# Shaping a nanobody against carbon monoxide dehydrogenase

Our target is carbon monoxide dehydrogenase from Alkalihalobacillus, possibly just one domain of it. The site is a methionine-rich surface where a helix lies beside a strand and neighboring loops.

The target sequence: MTVAQEVGRVQRHIEDVWGYVKEMNNWAVNMPGYVDYQEVSEDVSLWTLKVEAGMFKRDVEFTVTKTEFIEPTELTFTLKAKKEGIVGSGSFKASIVDEQTTDIEINLQMVGKGMMEGMINNLLAKTLPNQCKELKDNIKQVLESEEVKSK

Our starting binder, a 126-residue nanobody: QVQLVESGGGLVQAGGSLRLSCAASGNLGPLDEFGWYRQTPGSQRELVATIVSDEGEFAGNTNYVDSVKGRFTISGDNAKNTVYLQMSSLKPEDTAVYYCNLLELDIRTFEASSYWGQGTQVTVSS

Backbone model:
Amino acid sequence: MTVAQEVGRVQRHIEDVWGYVKEMNNWAVNMPGYVDYQEVSEDVSLWTLKVEAGMFKRDVEFTVTKTEFIEPTELTFTLKAKKEGIVGSGSFKASIVDEQTTDIEINLQMVGKGMMEGMINNLLAKTLPNQCKELKDNIKQVLESEEVKSK
Amino acid sequence: QVQLVESGGGLVQAGGSLRLSCAASGNLGPLDEFGWYRQTPGSQRELVATIVSDEGEFAGNTNYVDSVKGRFTISGDNAKNTVYLQMSSLKPEDTAVYYCNLLELDIRTFEASSYWGQGTQVTVSS
Repeated sequence: MTVAQEVGRVQRHIEDVWGYVKEMNNWAVNMPGYVDYQEVSEDVSLWTLKVEAGMFKRDVEFTVTKTEFIEPTELTFTLKAKKEGIVGSGSFKASIVDEQTTDIEINLQMVGKGMMEGMINNLLAKTLPNQCKELKDNIKQVLESEEVKSK
Repeated sequence: QVQLVESGGGLVQAGGSLRLSCAASGNLGPLDEFGWYRQTPGSQRELVATIVSDEGEFAGNTNYVDSVKGRFTISGDNAKNTVYLQMSSLKPEDTAVYYCNLLELDIRTFEASSYWGQGTQVTVSS
């Protein structure tokens, strides 16, 4: 089991933060190695991410399923890469600091299952911490951009 | 095509030590998992220990069955493509044929190939 957590302080009102983060497309496009996002249903999407670790380079398709959304403070989802034998979950939490400042927490966890789980868990340990960090940094940057703030 | 050759088995008194070696030859891929398994007559092969090799480096990503934790250590030598099982505090119940296994991942197809050595006998006398 690989677990990654990132915290950040975003210069944005919590409802603006929620409005962006509640859309799973905005998670996918901010992941390192983003390739594609496809809506399957209201709660299910397919994310294609290029994962690189040393000589390992592969486009991985994750099925992402929303689980619990509690506006404007919390959401959770599951993820699965069936071909690679990866299962996992993610969460977001937000809390008000003041009118224009929100603290955020992003959690991701993944585990390899099956015959190749040792090798998959080795790759997850090398990649997931940076993926979580870049996701948080990219979301913060978008939310704090002057274009997003202007409305 | 990969071949595995085990060595280092033998007869040892209880409380003694042995070091098993598994030398791999052929073209190894960039991500592999070596394992030691053991088998007694009439039983299935049982996992003993595993170690992951990532781009030729044995990075301490190891796993052990509970009955050998603290007594056995798996390690590797990148330069020799060789994996070792250092066995200490040996007990009669450790008596078995020990096999080296390699799982090799094909990154493009995400399929694994499994290779086995011929085995080496370990006998622990009381």

Numbering runs sequentially along each chain, without an antibody scheme. Every structure and binding effect here is computed, and none has been tested experimentally. Each variant is compared with the working design, the best so far, and a change is kept only if it comes out ahead.

## Glu55 to Asp

We begin in the binder's CDR2, where Glu55 touches the target's Met55 and hydrogen-bonds to its backbone. Changing it to Asp yields a looser predicted binder. No reliable pose emerges. Asp keeps the charge but is one carbon shorter, so it may not reach that backbone.

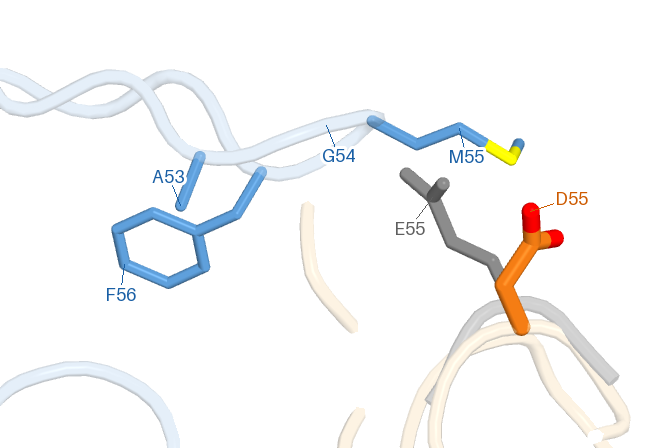
Binder Glu55 to Asp near target Met55 and Phe56, with the old side chain gray, the new one orange and target residues blue. These views use one predicted model apiece and draw its polar contacts as dashes; the discussion ignores those that don't recur across predictions.

## Asp54 to Phe

Next door, binder Asp54 hydrogen-bonds to target Asn122 and forms a salt bridge with Lys126. With Phe here, predicted binding is essentially unaffected. The ring rests against target Ala53 and Lys126, while framework Asn61 of the binder meets target Asn122. New packing may roughly repay the lost polar bonds. We keep Asp.

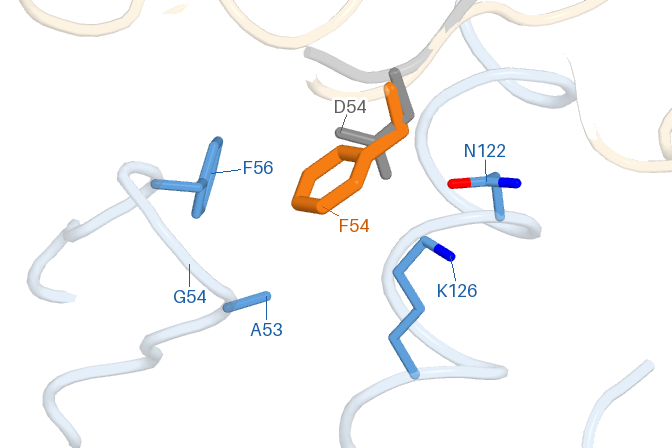
Binder Asp54 to Phe, with target Ala53, Asn122 and Lys126.

## Glu55 to Leu

Now we replace binder Glu55, the partner of target Met55, with Leu. The computed verdict is detrimental, and the binder's placement becomes uncertain. Leu cannot hydrogen-bond through its side chain, so together with Asp it suggests that both reach and a polar tip matter.

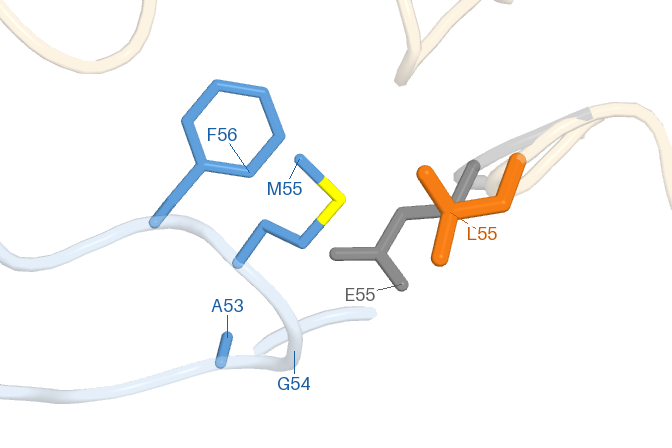
Binder Glu55 to Leu beside target Gly54 and Met55.

## Phe110 to Trp

In the binder's CDR3, Phe110 sits among target Phe56, Arg58, Glu84, Met116 and Ile120. Trp here yields a tighter predicted binder and joins the working design. It touches the same residues except Phe56. With no new partners, the likely explanation is that the larger ring fills this partly greasy, partly charged patch more fully.

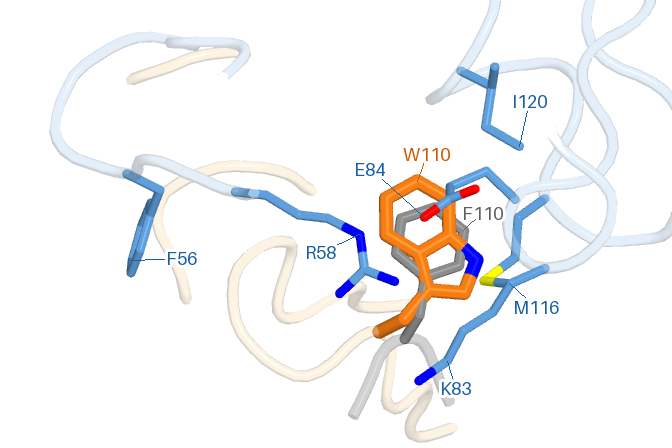
Binder Phe110 to Trp among target Phe56, Arg58, Glu84, Met116 and Ile120.

## Asp106 to Met

Binder Asp106, also in CDR3, has no lasting contact with the target. When it becomes Met, modeled binding stays about level. Met finds no steady partner either, and contacts elsewhere are both gained and lost. A greasy side chain presumably adds little without a surface to cover, and Asp stays.

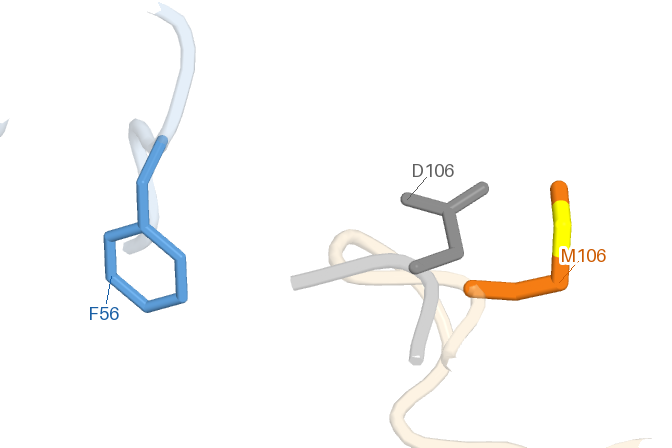
Binder Asp106 to Met, with target Phe56.

## Trp110 to Arg

Binder Trp110 lies against target Arg58, Glu84, Met116 and Ile120. We try Arg, and the predicted effect is strongly detrimental, with no dependable pose. Arg could in principle pair with target Glu84, but it probably covers the nonpolar residues poorly and may be repelled by Arg58.

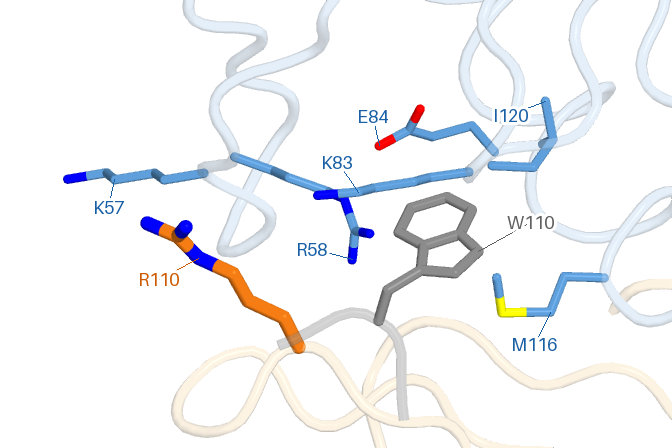
Binder Trp110 to Arg near target Arg58, Glu84, Met116 and Ile120.

## Leu103 to Phe

Leu103, in the binder's CDR3, nestles against target Met115 and Met119. Substituting Phe yields a far looser predicted binder, whose position is unresolved. Aromatic rings often pair well with methionine, but this spot may be shaped for a smaller, branched side chain.

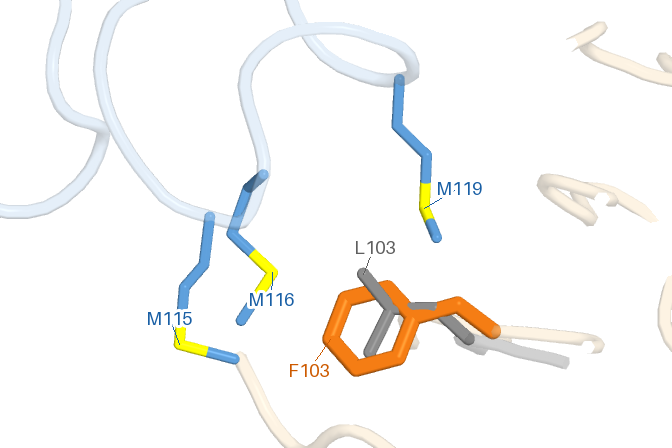
Binder Leu103 to Phe beside target Met115 and Met119.

## Trp110 to Asn

We return to binder Trp110, which spans target Arg58, Glu84, Met116 and Ile120, and put in Asn. Predicted binding suffers badly, and no convincing complex forms. Asn is neutral, so charge alone cannot explain the losses here. Like Arg, it lacks the broad aromatic face this patch appears to need.

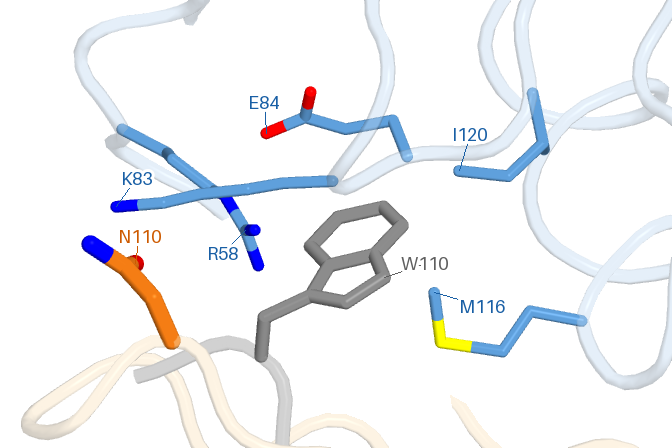
Binder Trp110 to Asn among target Arg58, Glu84, Met116 and Ile120.

## Pro30 to Trp

Over in CDR1, binder Pro30 touches target Met55. For Trp, the computed verdict is severely detrimental. Without a trustworthy pose we can only infer a cause: the double ring may be too bulky beside this target loop.

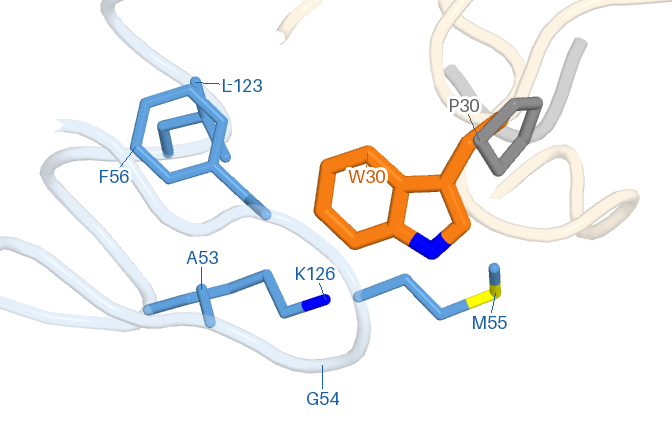
Binder Pro30 to Trp near target Met55, Phe56 and Leu123.

## Asp54 to Phe, alongside Trp110

Binder Asp54 still bonds to target Asn122 and Lys126, and we try Phe with Trp110 now present. This yields a tighter predicted binder, so Phe54 is carried forward.

The ring again meets target Ala53 and Lys126. Binder Leu31 trades target Leu123 for Phe56, binder Val52 gains target Met119, and binder Glu55 gains target Gly54. The interface may settle differently with Trp110, though the ring's own contacts don't explain why the two attempts differ.

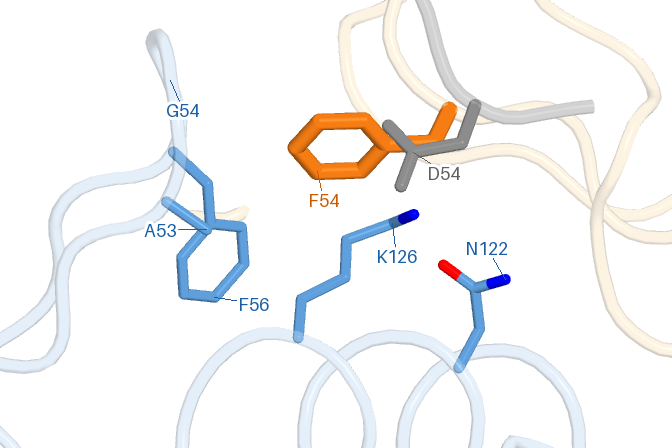
Binder Asp54 to Phe, with target Ala53, Phe56, Asn122 and Lys126.

## Leu105 to Phe

Binder Leu105, in CDR3, lies against target Met116 and Met119. With Phe, predicted binding suffers sharply, and the model cannot place the binder with confidence. As at position 103, a rigid ring may fit the methionines less well than leucine does.

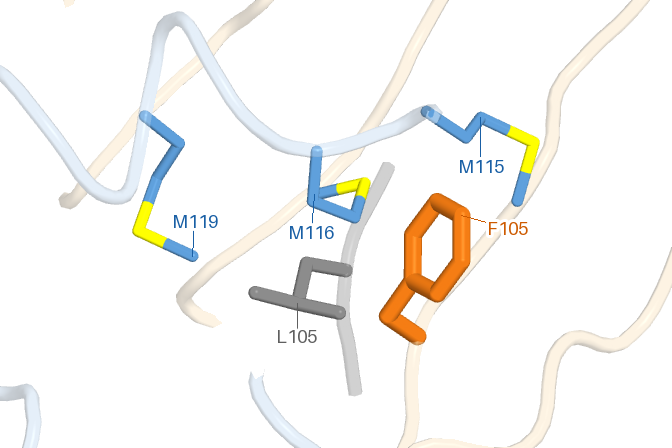
Binder Leu105 to Phe beside target Met116 and Met119.

## Leu103 to Trp

Back at binder Leu103, against target Met115 and Met119, we try Trp. The modeled effect is detrimental. Trp keeps target Met115 but loses Met119, and contacts shift across CDR1 and CDR2, with binder Glu55 no longer resting against target Gly54 and Met55. The ring may nudge the binder out of position. Still, the smaller Phe showed a larger drop in its own comparison, so size alone is not the explanation.

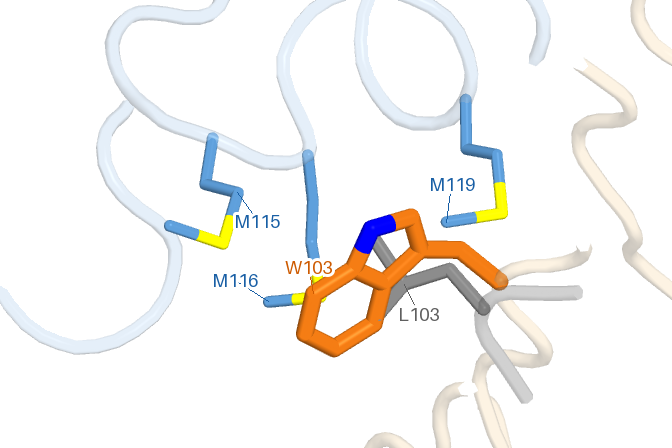
Binder Leu103 to Trp near target Met115, Met116 and Met119.

## Leu31 to Met

Leu31, in the binder's CDR1, touches target Phe56 and Met119. Met yields a binder predicted to be about equivalent to the working design. It keeps both partners, while binder Phe54 gains target Phe56 and binder Asn61 loses its hydrogen bond to target Asn122. Either medium-sized nonpolar side chain seems to serve, and Leu stays.

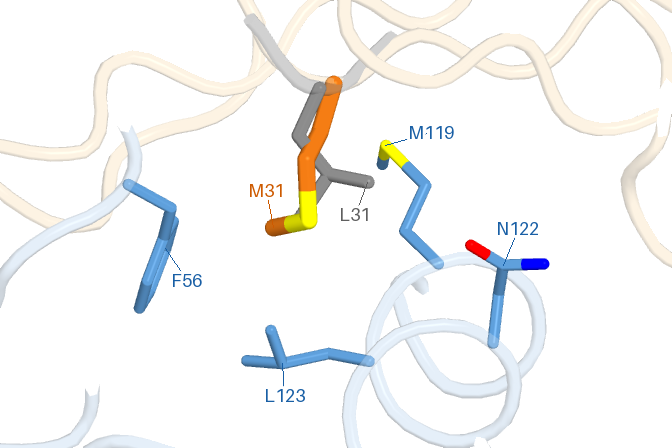
Binder Leu31 to Met, with target Phe56 and Met119.

## Phe54 to Tyr

Binder Phe54 rests against target Ala53 and Lys126, and Tyr adds just a hydroxyl. Predicted binding suffers greatly. Tyr keeps target Lys126 and hydrogen-bonds to the backbone of Gly54, but loses Ala53, and binder Val52 loses target Gly118. Accommodating the hydroxyl may displace the ring, so a new hydrogen bond need not be a net gain.

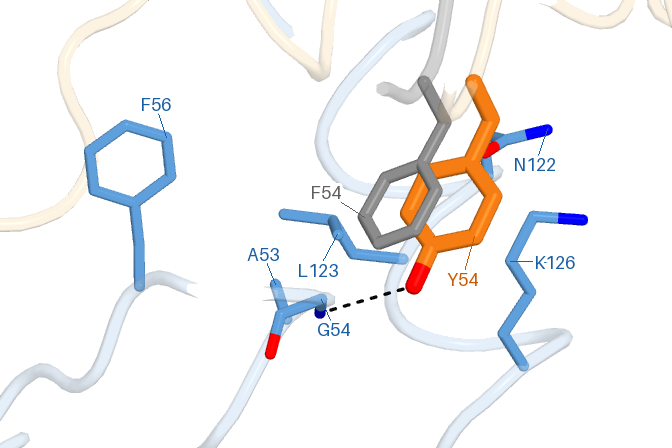
Binder Phe54 to Tyr near target Ala53, Gly54 and Lys126.

## Pro30 to Ile

In the current working design, binder Pro30 has no persistent target contact. We change it to Ile, and the computed verdict is beneficial, so we keep it. Ile reaches target Met55 and Phe56, and binder Phe54 takes over from Leu31 in touching that same Phe56. Ile probably offers enough length to reach this nonpolar pair without the bulk of Trp.

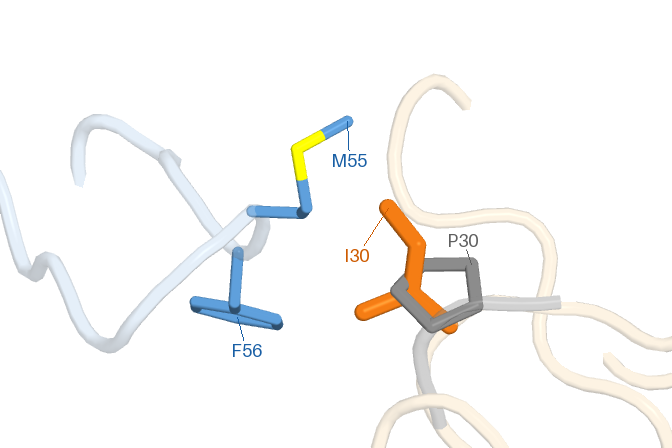
Binder Pro30 to Ile beside target Met55 and Phe56.

## Phe54 to Ile

Binder Phe54 now touches target Ala53, Phe56 and Lys126. Replacing it with Ile yields a much looser predicted binder with no settled pose. Being nonpolar is apparently not enough: short, branched Ile may match neither the span of Phe nor the polar bonds of Asp.

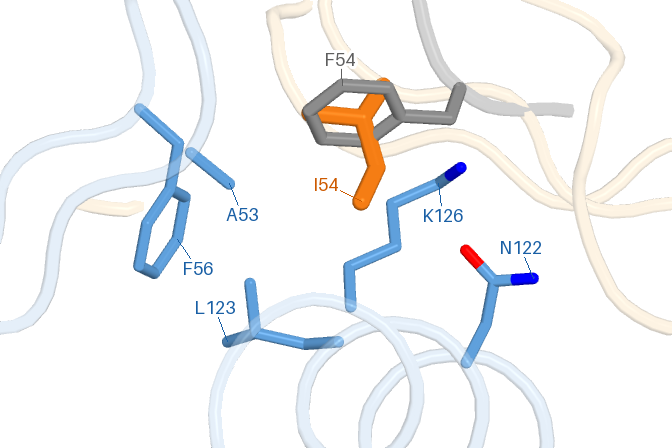
Binder Phe54 to Ile among target Ala53, Phe56 and Lys126.

## Trp110 to Arg, alongside Ile30 and Phe54

Binder Trp110 now contacts target Phe56, Arg58, Lys83, Glu84, Met116 and Ile120. With Arg in its place, predicted binding suffers heavily, and again no credible pose appears. The changes in the other loops do not seem to compensate for losing this ring.

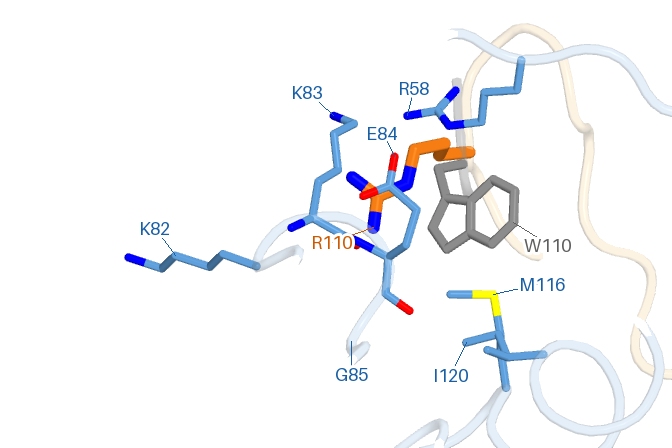
Binder Trp110 to Arg, laid onto the earlier design's pose, with target Arg58, Lys83, Glu84, Met116 and Ile120.

## What this target wants

The best design combines Pro30 to Ile, Asp54 to Phe and Phe110 to Trp. It is predicted to bind far better than the start, with moderate confidence in the modeled interface.

Its sequence: QVQLVESGGGLVQAGGSLRLSCAASGNLGILDEFGWYRQTPGSQRELVATIVSFEGEFAGNTNYVDSVKGRFTISGDNAKNTVYLQMSSLKPEDTAVYYCNLLELDIRTWEASSYWGQGTQVTVSS

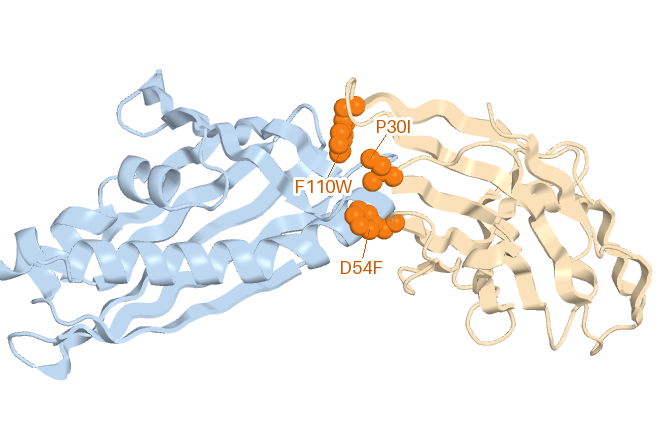
The final complex, with the target pale blue, the binder pale orange and side chains that differ from the start as orange spheres.

The predictions favor a large aromatic at binder position 110, preferably Trp, over target Met116, Ile120 and their charged neighbors. They favor leucines at binder positions 103 and 105 against the target's methionines, Ile at 30, and Leu or Met at 31. In CDR2 they favor Phe at 54, at least with Trp110 present, and Glu at 55 to reach the target's backbone. Binder Ile107 and Arg108 also make backbone hydrogen bonds to target Arg58, though neither was varied.

On the binder, the predictions argue against Arg or Asn at 110, the rings tried at 103 and 105, Trp at 30, Tyr or Ile at 54, and Asp or Leu at 55. Overall, they favor nonpolar side chains matched in shape to each spot, with the polar links to target Met55 and Arg58 preserved.